# Editing a minibinder against a Pseudomonas HigB toxin

The target was a HigB family toxin from a Pseudomonas type II toxin-antitoxin system.

Target sequence: MRLIGREKLTPLQGKGDRAEKWLRGWVAEIISAHWKQPADVNEQFPNSSLKGDGVFHFPVESCGVAIQLMIAFPQGVALITDLISEDKHEH

Starting binder: SRRKRKLLKRVFKDNPSWTKEALDEMVKEGKLKPEDEEKTRNAIYDKIMKIVKKKIGEGELSKIEVMKIVLPALAKALEEVEKANQ

This is the structural model for those sequences.
């Protein structure tokens, strides 16, 4: 797919080597992906959450944030729109 | 309204890479001539602005609502550029 808006990922690049390696892998997988429908995203990324209207959240583990990605499936374009703070209380 | 148009212009000014990233990739793929990048980018901007002006009705215009209008229009415009150069 075409991945745009990568400048939104800049805040994650100071989060440690493990997070940076995960992020590079995530980017590479999206660029190589041929997703035709929302279910394809969750099949490849089981921890992804569909928020409706082609909007997905991808948790970045240990960072307390999720990447918000909006996908135009007919054209195969994915836009990184934001980083979402996960304000969760885990048990 | 004027507030909605100002927000849209600010979104594009704050995210100039959206169209440019995609068109630069098309140039690398041989799907767009390098000399055509700037005029194509400007034409896409103008087309998206017209679509948004027609589709924005009354109500709130959040960042995500702008992107829900912009991304499909951008994706379709990029598809048209790709087809035109095949």
């Amino acid at each position: 797919m075409r991945l745009i808006g990568r400048e939104k990922l800049t805040p994650l690049q100071g989060k440690g080597d493990r997070a940076e390696k995960w992020l590079r892998g995530w980017v590479a997988e999206i660029i190589s992906a041929h997703w035709k429908q929302p279910a394809d995203v969750n099949e490849q990324f089981p921890n992804s959450s569909l928020k409706g209207d082609g909007v997905f959240h991808f948790p970045v583990e240990s960072c307390g944030v999720a990447i918000q990605l909006m996908i135009a499936f007919p054209q195969g374009v994915a836009l990184i729109t934001d980083l979402i703070s996960e304000d969760k209380h885990e048990h | 309204s004027r507030r909605k148009r100002k927000l849209l212009k600010r979104v594009f000014k704050d995210n100039p890479s959206w169209t440019k990233e995609a068109l630069d990739e098309m140039v690398k793929e041989g799907k767009l001539k390098p000399e055509d990048e700037e005029k194509t980018r400007n034409a896409i901007y103008d087309k998206i602005m017209k679509i948004v002006k027609k589709k924005i009705g009354e109500g709130e215009l959040s960042k995500i609502e702008v992107m829900k209008i912009v991304l499909p229009a951008l994706a379709k415009a990029l598809e048209e550029v790709e087809k035109a150069n095949q």

All structures and binding outcomes here came from prediction, and none was measured.

## Trial 1: A75V

A75V was predicted to weaken binding greatly and was dropped. The alanine, in binder helix 3, had rested against target Q75 and V77, whereas valine gave no reliable binding pose. Its branched side chain probably needed more room than the site offered.

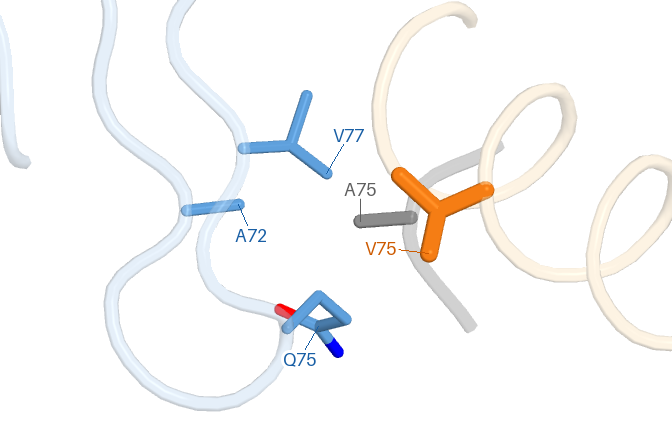
A75V beside target A72, Q75 and V77, with the old side chain gray, the new one orange and target residues blue. Dashes in these pictures mark polar contacts in a single prediction; the text counts only contacts that most of the models share.

## Trial 2: E82Q

With E82Q, modelled binding was essentially untouched, so the incumbent stayed. The helix 3 glutamate had no lasting target contact, and glutamine only grazed target R2, suggesting that this charge mattered little.

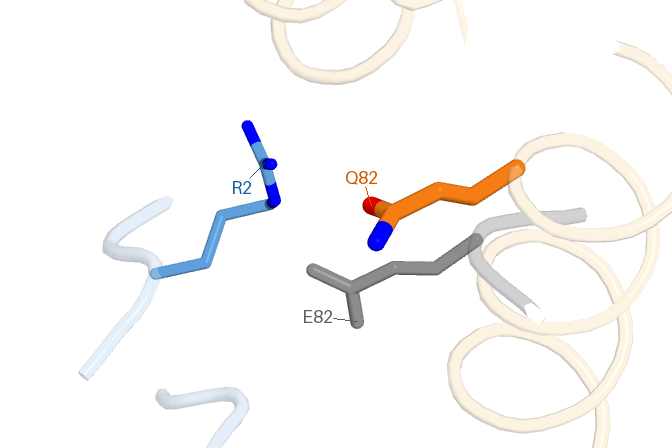
E82Q near target R2.

## Trial 3: L71V

The computed effect of L71V on binding was favorable, and the edit was kept. Leucine in helix 3 had touched target M70, I71, A72 and L79. Valine retained M70 and L79, while binder A22 newly met target I4. A shorter hydrophobic side chain may have let the binder settle closer.

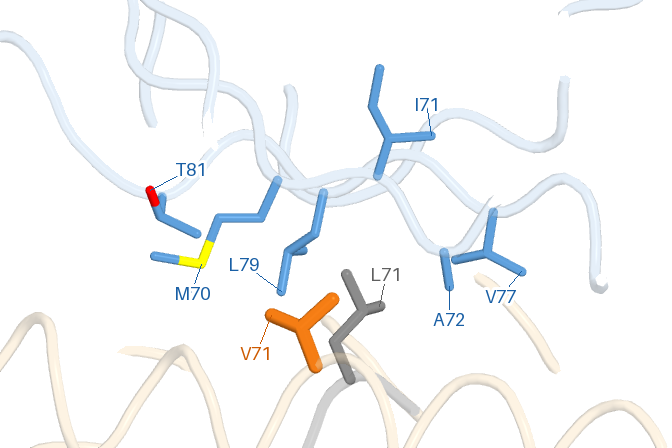
L71V among target M70, I71, A72 and L79.

## Trial 4: W18Y and I64T

W18Y with I64T improved predicted binding, and both entered the incumbent. In helix 1, tyrosine preserved tryptophan's contacts with target I4 and L79, reached G5 and hydrogen-bonded to the I80 backbone. In helix 3, isoleucine had leaned on target M70, while threonine only brushed M70 and Q68. The new hydrogen bond was a plausible contributor, but neither edit was tested alone.

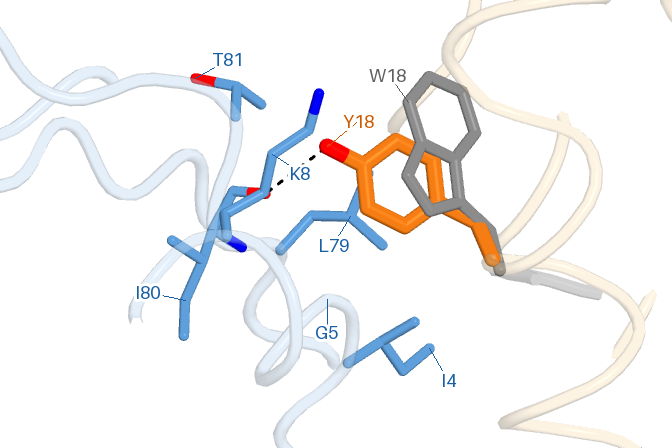
W18Y with target I4, G5, L79 and I80.

## Trial 5: A75W and E79Q

With A75W and E79Q, binding was expected to be severely compromised, and both were discarded. In helix 3, A75 had contacted target Q75 and V77, and E79 had also met Q75. The variant could not be placed with confidence. Together with A75V, this suggested crowding at binder position 75, although E79Q was not isolated.

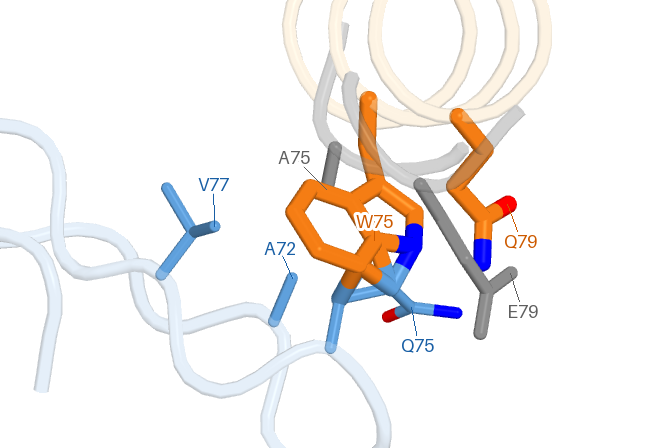
A75W and E79Q near target A72, Q75 and V77.

## Trial 6: Y18F and K68R

The predicted effect of Y18F with K68R was unfavorable, so the incumbent stood. Phenylalanine kept the ring's packing but lacked the hydroxyl that bonded to target I80. In helix 3, lysine had lain against target D53, V55 and M70, forming a salt bridge with D53. Arginine kept only V55 and added a hydrogen bond to the target K51 backbone. Either lost polar interaction could have mattered.

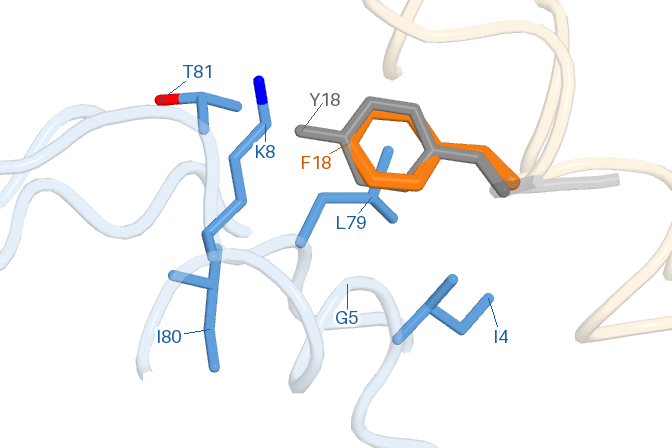
Y18F with target I4, G5, L79 and I80.

## Trial 7: K63Y

K63Y improved computed binding and was carried forward. The helix 3 lysine had sat near the like charge of target K8, whereas tyrosine lay against target T81. Binder T64 gained a hydrogen bond to target Q68, and binder R10 bridged to target D82, though it also approached K8. Trading repulsion for packing probably helped.

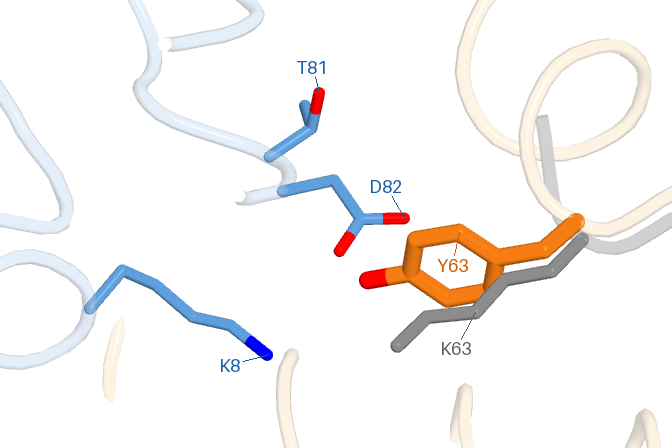
K63Y near target K8, T81 and D82.

## Trial 8: E21D, T64D and K76I

With E21D, T64D and K76I, modelled binding was badly compromised, and none was kept. In helix 1, E21 had touched target I4 and hydrogen-bonded to the G5 backbone. In helix 3, T64 had engaged target Q68 and M70, and K76 had skimmed target Q75. No dependable pose emerged, so the contacts could not identify the cause.

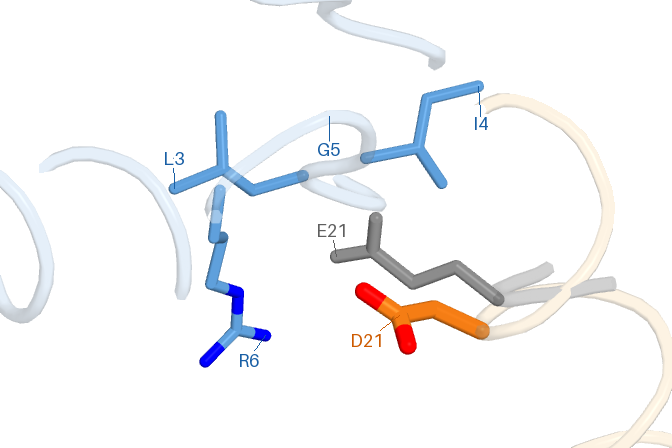
E21D beside target L3, I4, G5 and R6.

## Trial 9: K76M and E79S

The computed effect of K76M with E79S was about null, leaving the incumbent in place. Methionine, like lysine, scarcely reached target Q75, and serine reduced glutamate's contact with Q75 to a light touch. Neither helix 3 position appeared to contribute much.

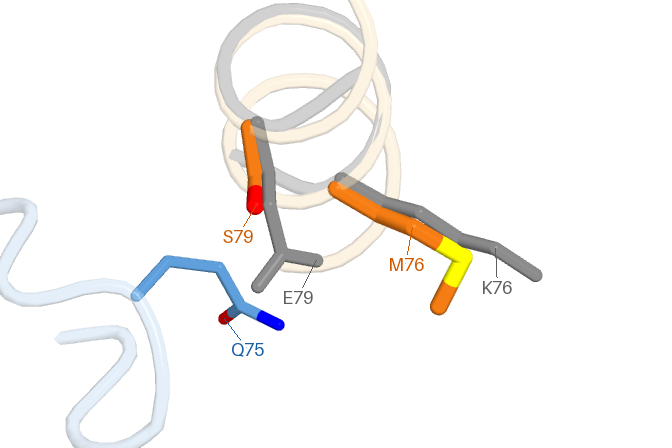
K76M and E79S near target Q75.

## Trial 10: E25D

E25D had little effect on predicted binding and was not adopted. The helix 1 glutamate had formed salt bridges with target R2 and R6, while the shorter aspartate reached only R6. The bridge from this position to R2 seemed dispensable.

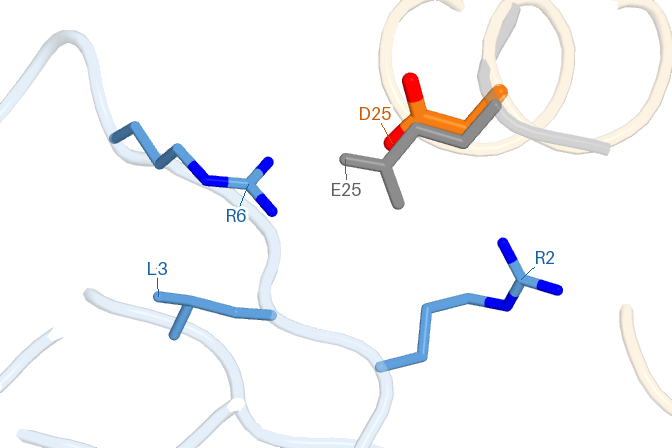
E25D with target R2, L3 and R6.

## Trial 11: K68F

With K68F, binding was expected to suffer greatly, and the edit was rejected. Phenylalanine still lay against target D53 and V55 but could not form lysine's salt bridge to D53. Binder T64 also lost its hydrogen bond to target Q68. The charge pair appeared important, consistent with the earlier K68R variant, which also lacked it.

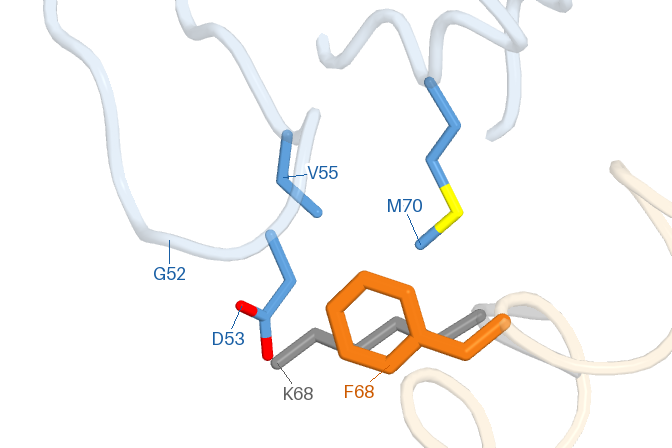
K68F near target D53, V55 and M70.

## Trial 12: E21N

The modelled effect of E21N was strongly unfavorable, and the incumbent remained. Glutamate's contacts with target I4 and G5 gave way to packing and a backbone hydrogen bond with target E7, and the pose shifted. Binder K20, V71 and P72 found new contacts, but binder Y18 left target I4 and binder R10 lost target D82. Glutamate probably helped hold helix 1 in register.

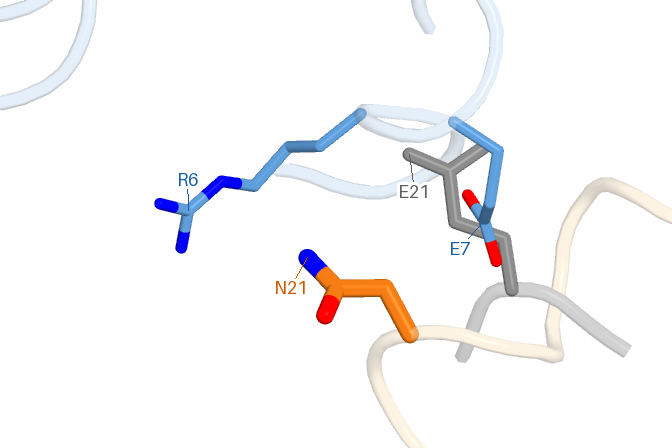
E21N near target R6 and E7, with the old binder superimposed on the new pose.

## Trial 13: E21D, Y63F and E79Q

E21D, Y63F and E79Q together weakened predicted binding and were dropped. Aspartate lost the hold on target I4 and G5 and sat near negatively charged E7. Phenylalanine only grazed target T81 and D82, while glutamine preserved the contact with target Q75. Binder T64 lost its bond to target Q68, and binder M67 left target T81. Aspartate may have been too short, but its share was not isolated.

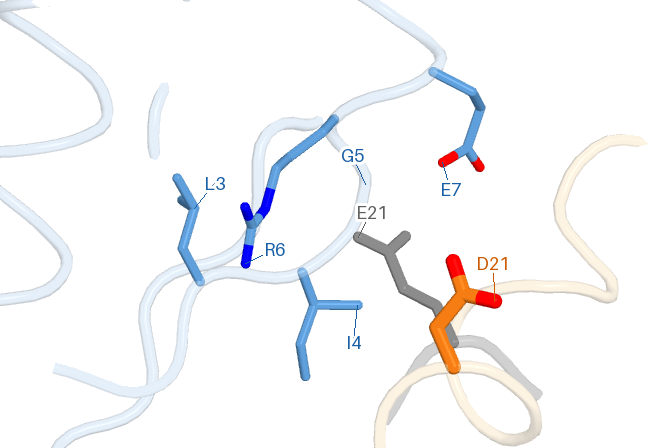
E21D with target I4, G5 and E7.

## Trial 14: Y63D

With Y63D, computed binding was compromised, so tyrosine stayed. Aspartate gave up target T81 and found no stable partner. The salt bridges from binder R10 to target D82 and from binder D14 to target K8 also disappeared. Since both lysine and aspartate fared worse than tyrosine, this site seemed to prefer neutral bulk to either charge.

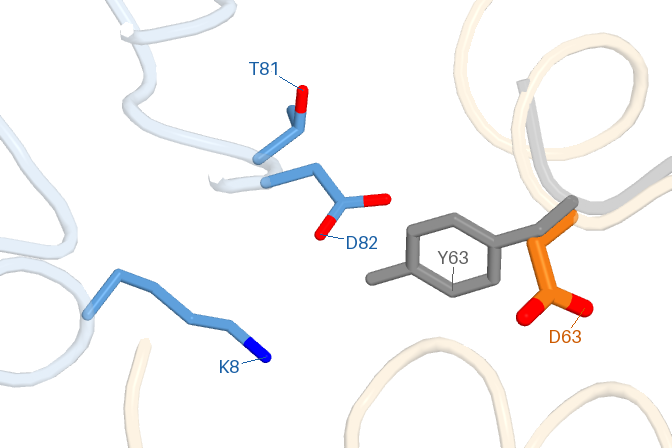
Y63D near target K8, T81 and D82.

## Trial 15: E25W and K31F

The predicted effect of E25W with K31F was highly unfavorable, and neither was retained. Binder E25 had bridged to target R2 and R6, while K31, in a binder loop, had sat near the like charge of R2. The variant yielded no trustworthy pose, leaving the cause unresolved.

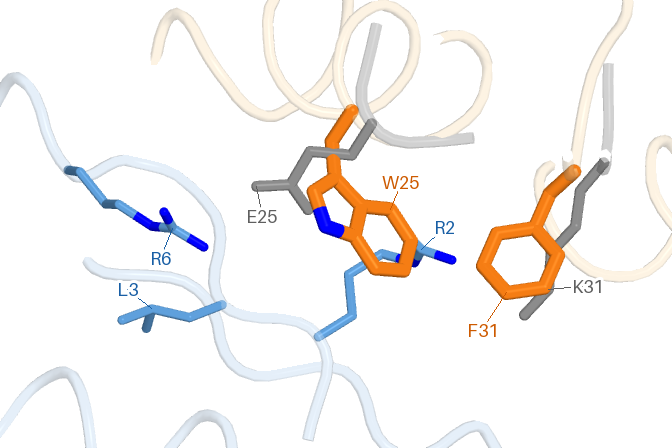
E25W and K31F laid onto the incumbent's pose, near target R2, L3 and R6.

## Trial 16: M26K

M26K made little difference to modelled binding and was set aside. The helix 1 methionine had only brushed target R2. Lysine put a like charge near that arginine, while binder R10 gained a hydrogen bond to the target T81 backbone. These changes may have been small or offsetting.

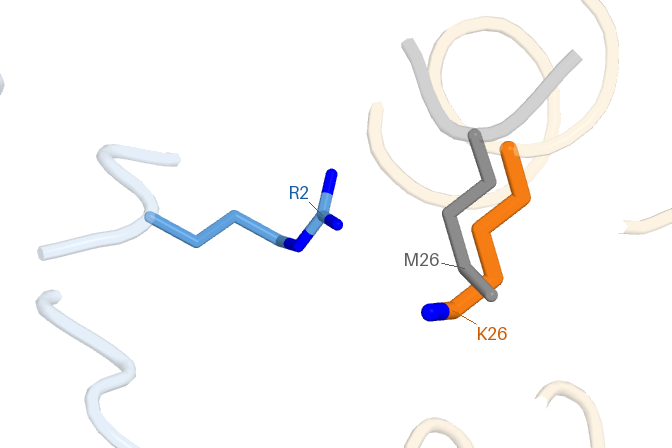
M26K beside target R2.

## Trial 17: M26F

With M26F, binding was expected to stay about the same, and the incumbent held. The ring made fuller contact with target R2 than methionine had, but extra packing here apparently added little.

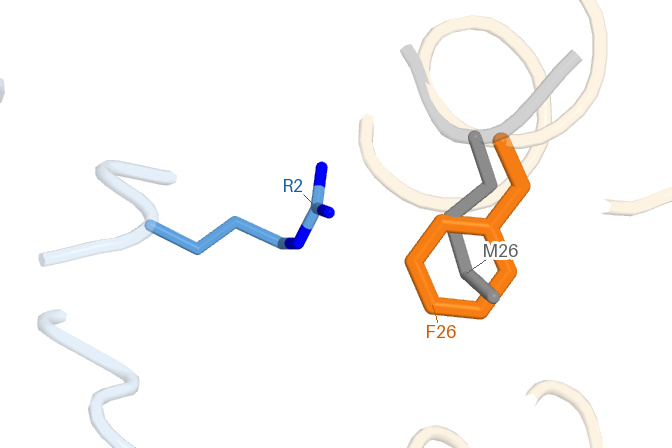
M26F beside target R2.

## Trial 18: E25Y, E60D and P72N

The computed effect of E25Y, E60D and P72N was favorable, and all were kept. Tyrosine replaced glutamate's salt bridges with packing along target R2, L3 and I4, plus hydrogen bonds to R6 and the L3 backbone. Binder loop position 60 made no lasting contact before or after. In helix 3, asparagine lightly touched target A72, where proline had had no steady partner.

Elsewhere, binder K68 regained target M70, while binder A22 and E79 lost their packing against target I4 and Q75, respectively. Tyrosine changed the contacts most, but removing a helical proline could also have helped, and no variant separated the edits.

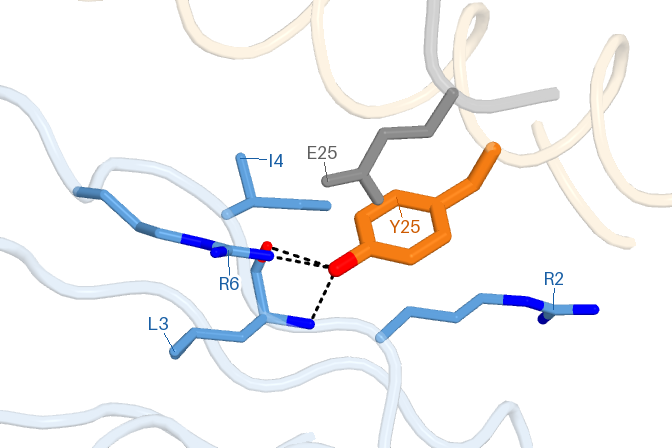
E25Y with target R2, L3, I4 and R6.

## The final design

The best design carried W18Y, E25Y, E60D, K63Y, I64T, L71V and P72N. It was predicted to bind far better than the start, with a confidently modelled interface.

Final binder: SRRKRKLLKRVFKDNPSYTKEALDYMVKEGKLKPEDEEKTRNAIYDKIMKIVKKKIGEGDLSYTEVMKIVVNALAKALEEVEKANQ

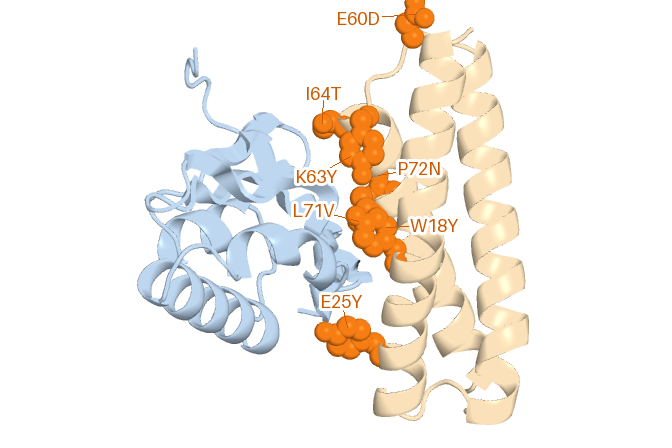
The final complex, with the target pale blue, the binder pale orange and side chains differing from the start as orange spheres.

## What the target wanted

In binder helix 1, the predictions favored side chains that combined packing around target I4 with hydrogen bonds to the target backbone: Y18 to I80, E21 to G5 and Y25 to L3. Evidence was most direct for E21, since both tyrosines arrived alongside other edits.

In binder helix 3, they favored tyrosine at 63 beside target T81, lysine at 68 paired with target D53, compact valine at 71 against target M70 and L79, and small alanine at 75 against target Q75 and V77. Binder positions 26, 76, 79 and 82 tolerated some substitution without gain.

The predictions argued against enlarging binder A75, shortening E21, placing a charge at position 63 or giving up the K68 salt bridge.